Researcher: The target is a DUF2501 domain-containing protein, or possibly one domain of it.

Its sequence is: MRNLVRVSLTGLFLGANLATAFAQATPEQMEMAYNAARNQLGVLQYCQEKGYTDGGAIDIQTKMIALIPAPADTSKADAAEATGKQGKVSAMGMEQDIATSAKAQNISEEKLCQTMADAVKQAGAQLPQ

The starting minibinder is: MNSIIKIIIKQMYTAILIILYSLLDDDDDDDDDDDDDEKIRRKLLKKMDPPARRFFEAFFSTPEGKEFWRRLMREYRRRKKKLKQ

Backbone model:
Amino acid sequence: MRNLVRVSLTGLFLGANLATAFAQATPEQMEMAYNAARNQLGVLQYCQEKGYTDGGAIDIQTKMIALIPAPADTSKADAAEATGKQGKVSAMGMEQDIATSAKAQNISEEKLCQTMADAVKQAGAQLPQ
Amino acid sequence: MNSIIKIIIKQMYTAILIILYSLLDDDDDDDDDDDDDEKIRRKLLKKMDPPARRFFEAFFSTPEGKEFWRRLMREYRRRKKKLKQ
């Protein structure tokens, strides 16, 4: 009799120790991520076109986008990439020019572009093959 | 949790950092503001659209989210300290 009670309490307690509290992404949140990633691809293209960076970060960003399920309608993502090509970060309902952010940090656009590209390259090195 | 969520977080890190420097510069004129990391987080969350706000509110309540925010604020304050020399 005690063994059945102990097993029930132990099973309930162990079941409650699942890893915890992290919310699952909704389809809307997945589209948010896809559009933000497409915007960042556009910004990296802006940086390369200006001559601030090479194309290595663009290749890595393209691979990272392929890991995010695309929304059925990609017209917002196409617009987000075009916005990025104009040197504008657009994500999470917020928007900021690279030039404005570089000025606020008292660095050149070139340095900010290189920092962003380096961050993408470092993230790509951590992706599974 | 899964590889897609990790990708989302990595993409948002760069965007958040770029936006923070422009969003928070107006508050830096208030030298008696204690620059509470939680106050800055709340300002950022208020500017997010609802899907992003819901995602990051949940993320910041996890140990991974708390570490993410701590590292981001450390980098933000370190760069800001360089600006003031």

Where does the binder sit?

Modeller: Its first helix lies against target helices bearing A36, M64 and M116, and reaches a stretch of strand and loop from V89 to Q96. Several binder side chains gather around target M92 and M94, while the third helix meets target F22, E28 and Q29. Every structure and binding outcome here is computed, not measured. Each variant is compared with the template, the best design so far.

Researcher: Can I5->M with L83->F be regarded as beneficial?

Modeller: No, the pair is predicted to be inconsequential, so the template stays. In the first helix, M5 finds target M30, where isoleucine had no steady partner, and binder I7 picks up target A123 and Q126. In the fourth helix, F83 rests on target Q105 and N106 as leucine did. The added contacts bring no evident advantage.

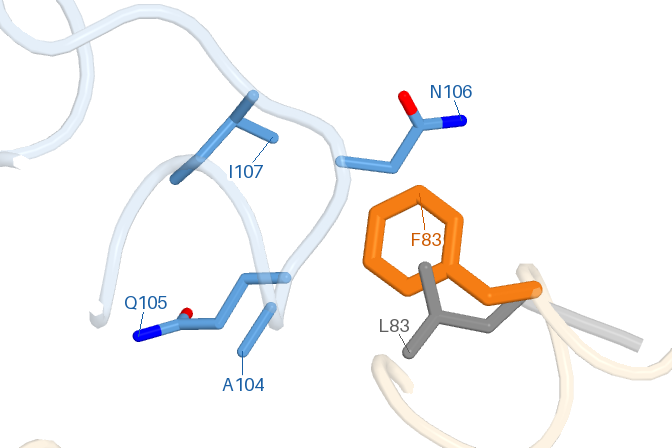
L83->F, with the old side chain in gray, the new in orange, and target A104, Q105, N106 and I107 in blue. The close-ups each come from a single predicted structure, whose polar contacts are dashed; the description keeps to bonds found in a majority of the models.

Researcher: Could M1->L boost affinity?

Modeller: No, predicted binding stays level, and leucine is not adopted. Neither hydrophobic side chain makes steady contact with the target from the binder's N-terminal tip.

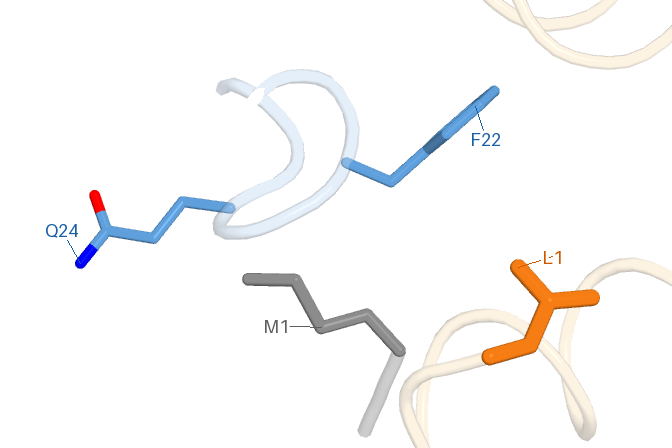
M1->L, shown with target F22 and Q24.

Researcher: Is M1->Q with I18->V an upgrade over the template?

Modeller: No, it is modelled as a sideways move, and neither is kept. Q1 also lacks a steady partner. In the first helix, the smaller V18 preserves packing against target V89 and S101, adding L112 and a backbone hydrogen bond to S101. This position seems to tolerate a slightly smaller hydrophobic group.

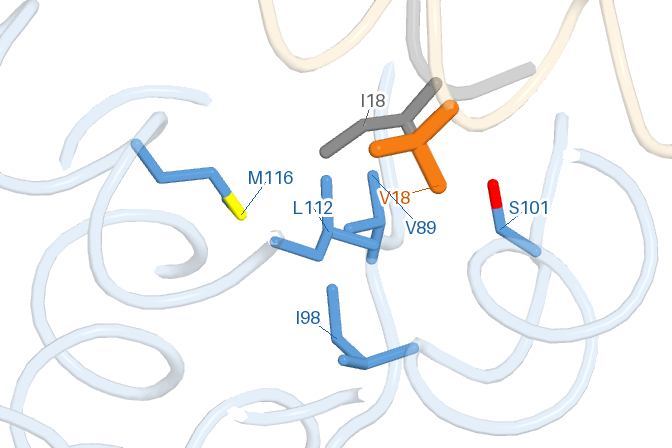
I18->V among target V89, I98, S101, L112 and M116.

Researcher: True or false: K47->H would cost the binder some binding.

Modeller: False; binding is predicted to be retained, and the template stands. Histidine leans on target M94 from the second helix, its ring probably supplying the surface that lysine's carbon chain did.

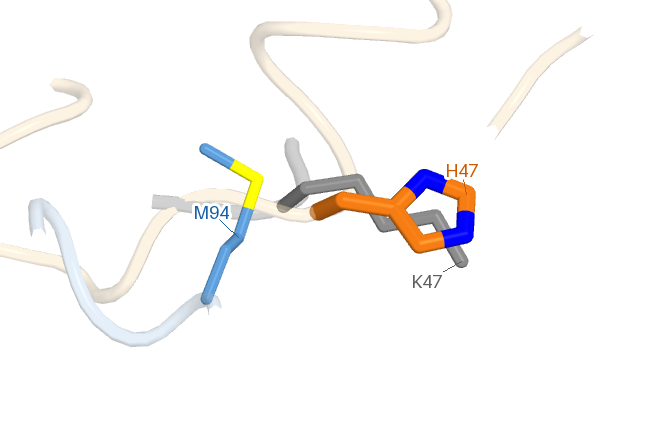
K47->H beside target M94.

Researcher: Does the K10->R variant outperform the template?

Modeller: No, they are expected to perform alike, so lysine stays. This first-helix position trades a hydrogen bond to target Q126 for packing against M64 and A123, while binder T14 loses target M116. The gains and losses may cancel.

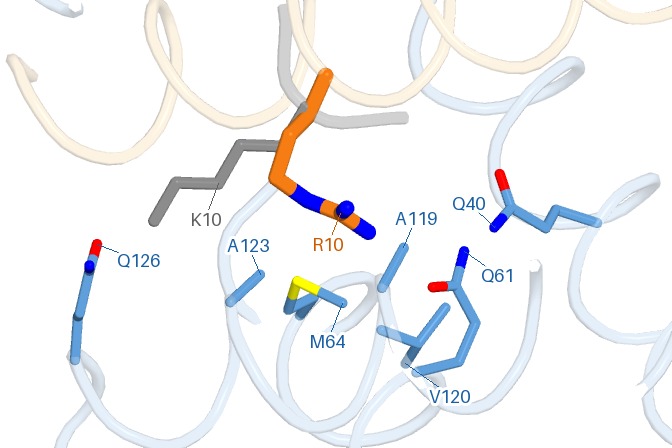
K10->R, with target residues including M64, A123 and Q126.

Researcher: Does I4->S with A15->V strengthen or weaken the complex?

Modeller: It does neither in the predictions, and both first-helix substitutions are dropped. Position 4 only grazes the target around L67 either way. Alanine 15 just brushes target V89, whereas valine settles against Q40, V89 and M92. However, binder I16 loses target M92, so the packing may simply be redistributed.

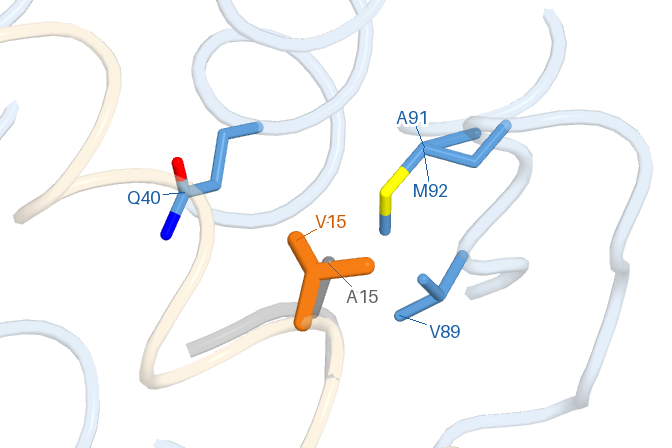
A15->V near target Q40, V89, A91 and M92.

Researcher: Can S22->N with F56->V be considered beneficial?

Modeller: No, the pair is predicted to be detrimental and is discarded. In the template, first-helix S22 hydrogen-bonds to target Q96, and third-helix F56 lies against target M92. The variant cannot be placed reliably, so its contacts are unknown. Asparagine may disturb the hydrogen bond, or valine may fall short of the methionine, but neither can be blamed individually.

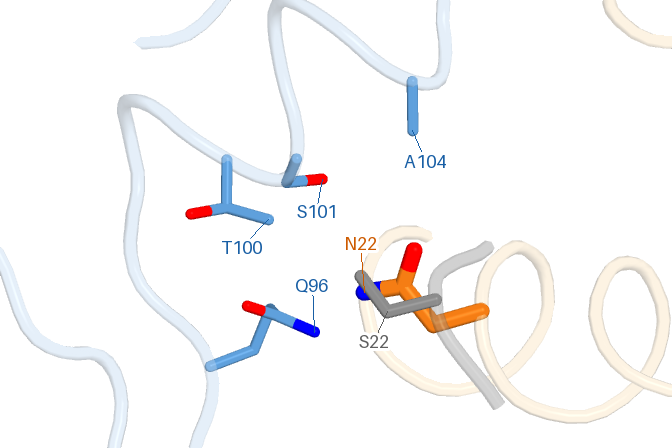
S22->N, shown with target Q96, T100, S101 and A104.

Researcher: Could D49->S boost affinity?

Modeller: No, computed binding stays level, and aspartate remains. This loop residue hydrogen-bonds to target M92 backbone to backbone, which serine does too. New packing of binder I8 on target M30 and binder M48 on target M94 makes no apparent difference.

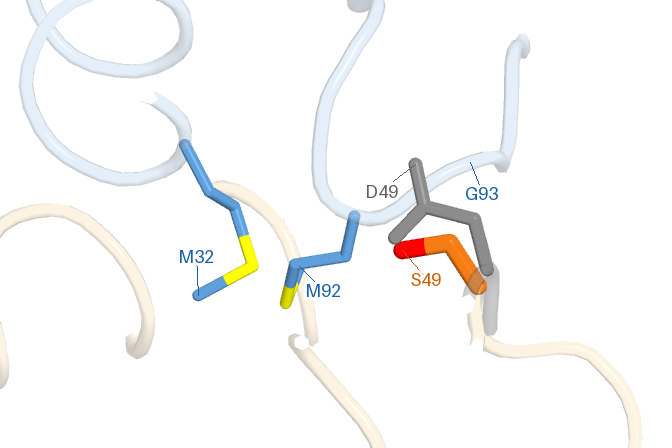
D49->S near target M32, M92 and G93.

Researcher: Is L83->K an upgrade?

Modeller: No, it is a predicted sideways move and is not kept. Lysine gives up leucine's packing against target Q105 and N106 and only skims A104. The binder shifts, bringing its Q11 against target Q40 and its F59 against target L18, which may compensate.

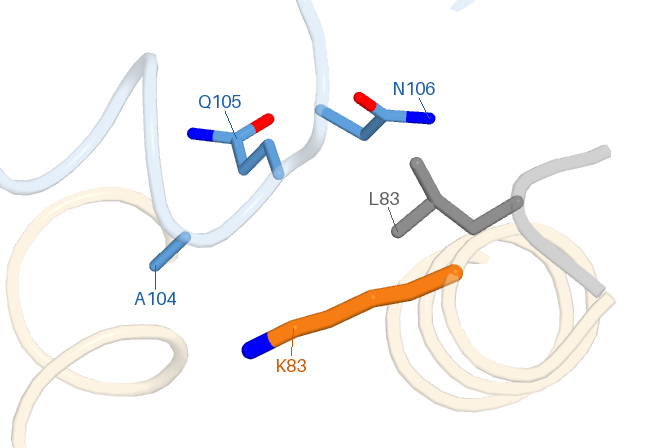
L83->K beside target A104, Q105 and N106.

Researcher: True or false: I16->M with P51->L would cost some binding.

Modeller: False; modelled binding holds, with no change of template. First-helix M16 meets target M92 as isoleucine did, and third-helix L51 meets target E28 as proline did. Both replacements are nonpolar and apparently do the same jobs.

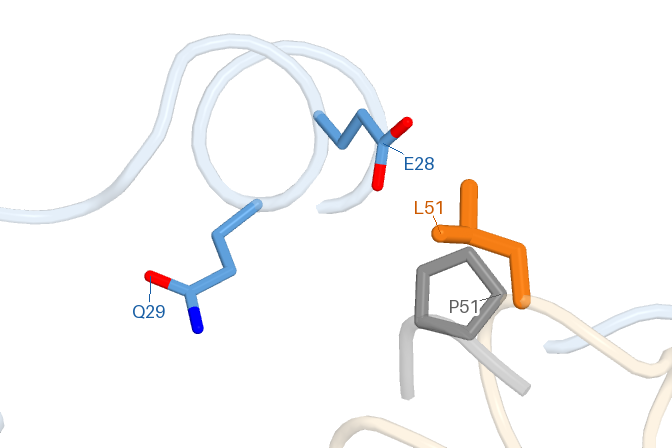
P51->L next to target E28 and Q29.

Researcher: Does the Q11->S variant outperform the template?

Modeller: Yes, it is predicted to outperform it by a wide margin, and it becomes the template. Glutamine hydrogen-bonds to target Q61 and touches M64. Serine loses Q61, keeps M64, and gains V120 and a backbone hydrogen bond to Q40. Along the same helix, binder I7 gains target A123 and Q126, and binder T14 hydrogen-bonds to the backbone of target T115.

The shorter side chain plausibly lets the first helix seat more closely. That seems to outweigh losses elsewhere, including binder R54's salt bridge with target E28 and binder R79's hydrogen bond to target Q105.

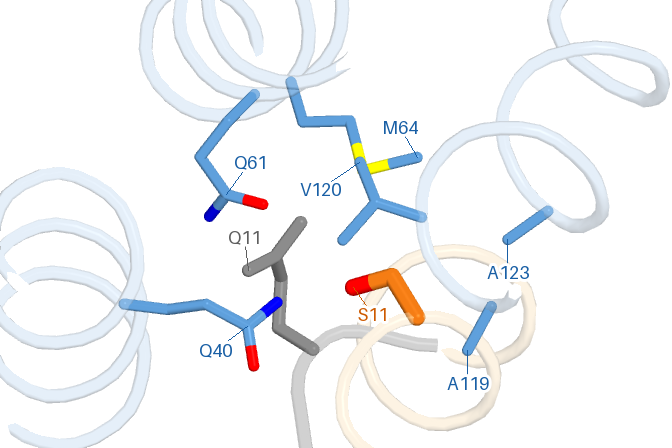
Q11->S, with the old binder laid onto the new pose, among target residues including Q40, Q61, M64 and V120.

Researcher: Does P51->A strengthen or weaken the complex?

Modeller: Neither, by prediction, so alanine is not adopted. In this template, proline touches target E28 and M32 and makes a backbone hydrogen bond to Q29. Alanine keeps only E28, but binder F55 takes up target M32, perhaps making up the difference.

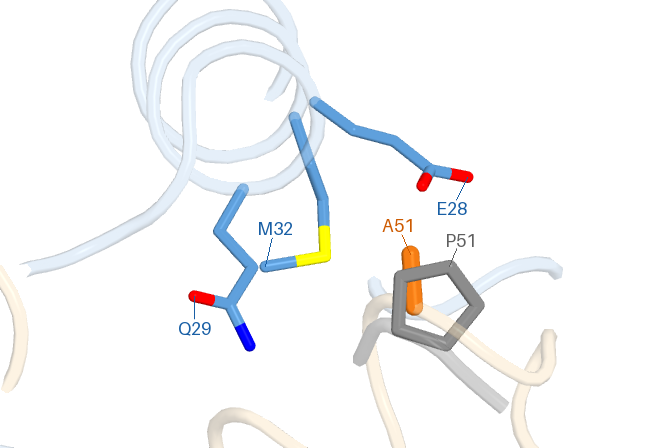
P51->A near target E28, Q29 and M32.

Researcher: Can I19->F with P51->V be regarded as beneficial?

Modeller: Yes, the pair is predicted to be beneficial, and both join S11 in the template. First-helix I19 already contacts target V89, M92, M94 and E95; phenylalanine keeps these and adds A91 and Q96. V51 rests on target E28 and Q29, without proline's M32 contact or backbone hydrogen bond. Binder L44 also gains target M94, and binder D49 makes its backbone bond to target M92.

A broad aromatic ring may cover this methionine-rich surface better, but the substitutions arrive together, so neither earns sole credit.

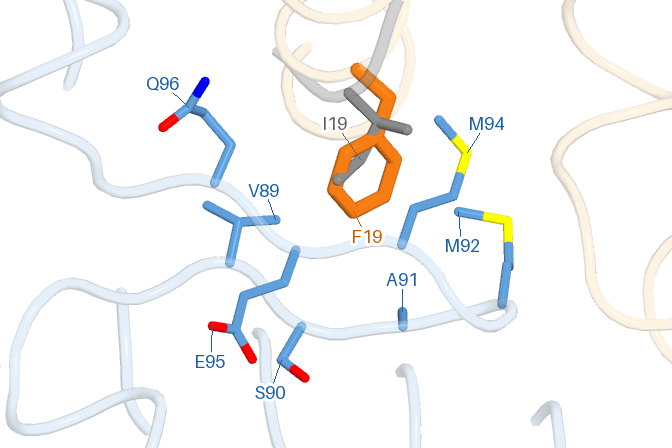
I19->F against target residues including V89, A91, M92, M94 and Q96.

Researcher: Could R54->E boost affinity?

Modeller: No, binding is expected to stay level, and arginine remains. With no salt bridge in this template, either side chain only brushes target Q29 from the third helix. That probably explains why reversing the charge matters so little.

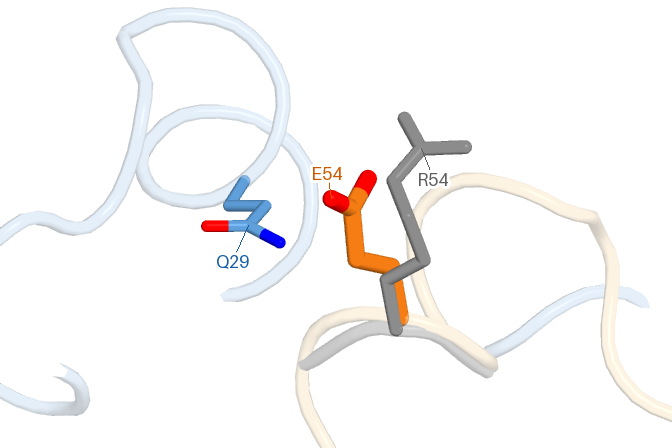
R54->E beside target Q29.

Researcher: Is D49->S an upgrade on the present template?

Modeller: No, it is again a predicted sideways move and is left out. Serine loses aspartate's packing on target M92 and G93 and its hydrogen bond to the G93 backbone. The backbone pairing with M92 survives and may be the more useful interaction.

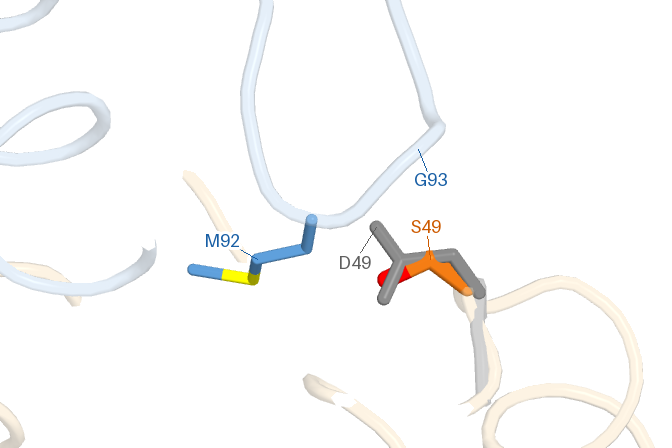
D49->S next to target M92 and G93.

Researcher: True or false: I18->M would cost some binding.

Modeller: False; computed binding is retained, though isoleucine stays. Methionine keeps target Q96, S101 and L112 and extends to V89 and I98. As with valine earlier, a different aliphatic shape seems to fit without offering an advantage.

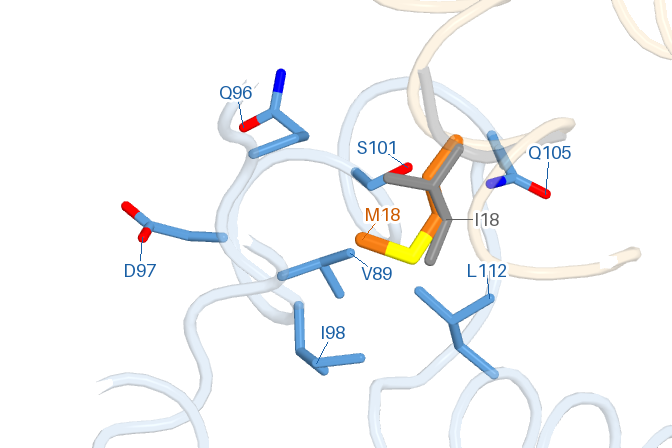
I18->M among target residues including V89, Q96, I98, S101 and L112.

Researcher: Does the variant with L44->Q and V51->F outperform the template?

Modeller: No, it is predicted to underperform by a wide margin and is rejected. In the template, second-helix L44 lies against target M94, and V51 against target E28 and Q29. No dependable bound arrangement emerges for the variant. Polar glutamine may suit the methionine poorly, or phenylalanine may crowd a spot that accepts smaller residues; the two effects cannot be separated.

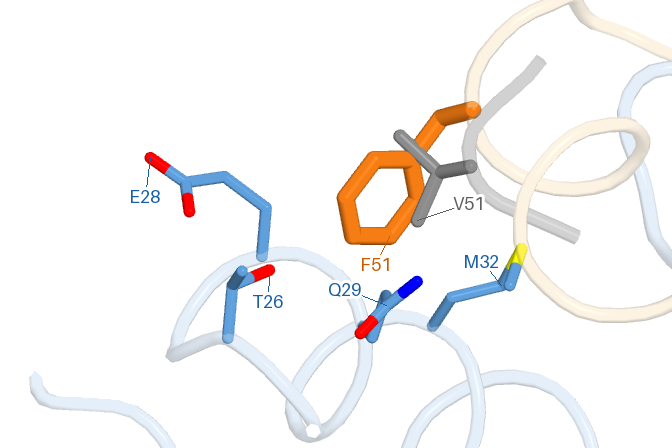
V51->F, shown with target T26, E28, Q29 and M32.

Researcher: Which design is best overall?

Modeller: The one carrying Q11->S, I19->F and P51->V. It is predicted to bind far better than the start, with a confidently modelled interface.

Its sequence is: MNSIIKIIIKSMYTAILIFLYSLLDDDDDDDDDDDDDEKIRRKLLKKMDPVARRFFEAFFSTPEGKEFWRRLMREYRRRKKKLKQ

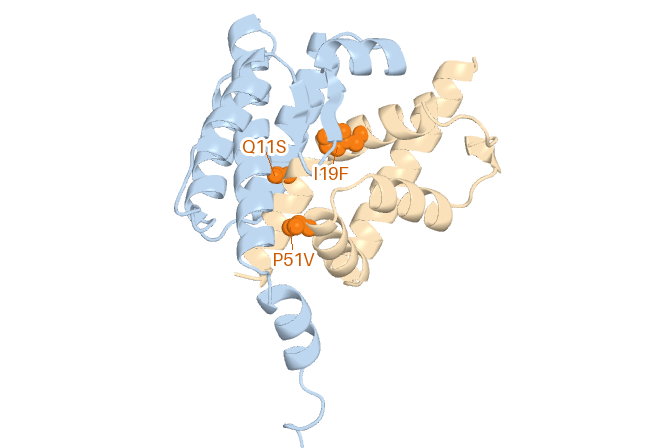
The whole final complex, with the target pale blue, the binder pale orange, and side chains that differ from the start as orange spheres.

Researcher: What does this target want from a binder?

Modeller: The predictions favor a closely seated first helix, most clearly through a small serine in place of glutamine at binder position 11, facing target Q40, M64 and V120. Around it, binder I7, I8, M12 and an aliphatic residue at 18 supply hydrophobic packing, while T14 and S22 hydrogen-bond to target T115 and Q96.

They also favor nonpolar cover for target M92 and M94, from binder F19, L44, M48 and F56, with backbone pairing at 49. Binder position 51 accepts small or medium nonpolar residues, with valine favored in combination with F19.

The substitutions tried at binder positions 1, 47, 54 and 83 change little, and extra contacts alone do not ensure better predicted binding. The combinations to avoid are S22->N with F56->V and especially L44->Q with V51->F, each of which shrinks or makes polar a hydrophobic partner of those target methionines.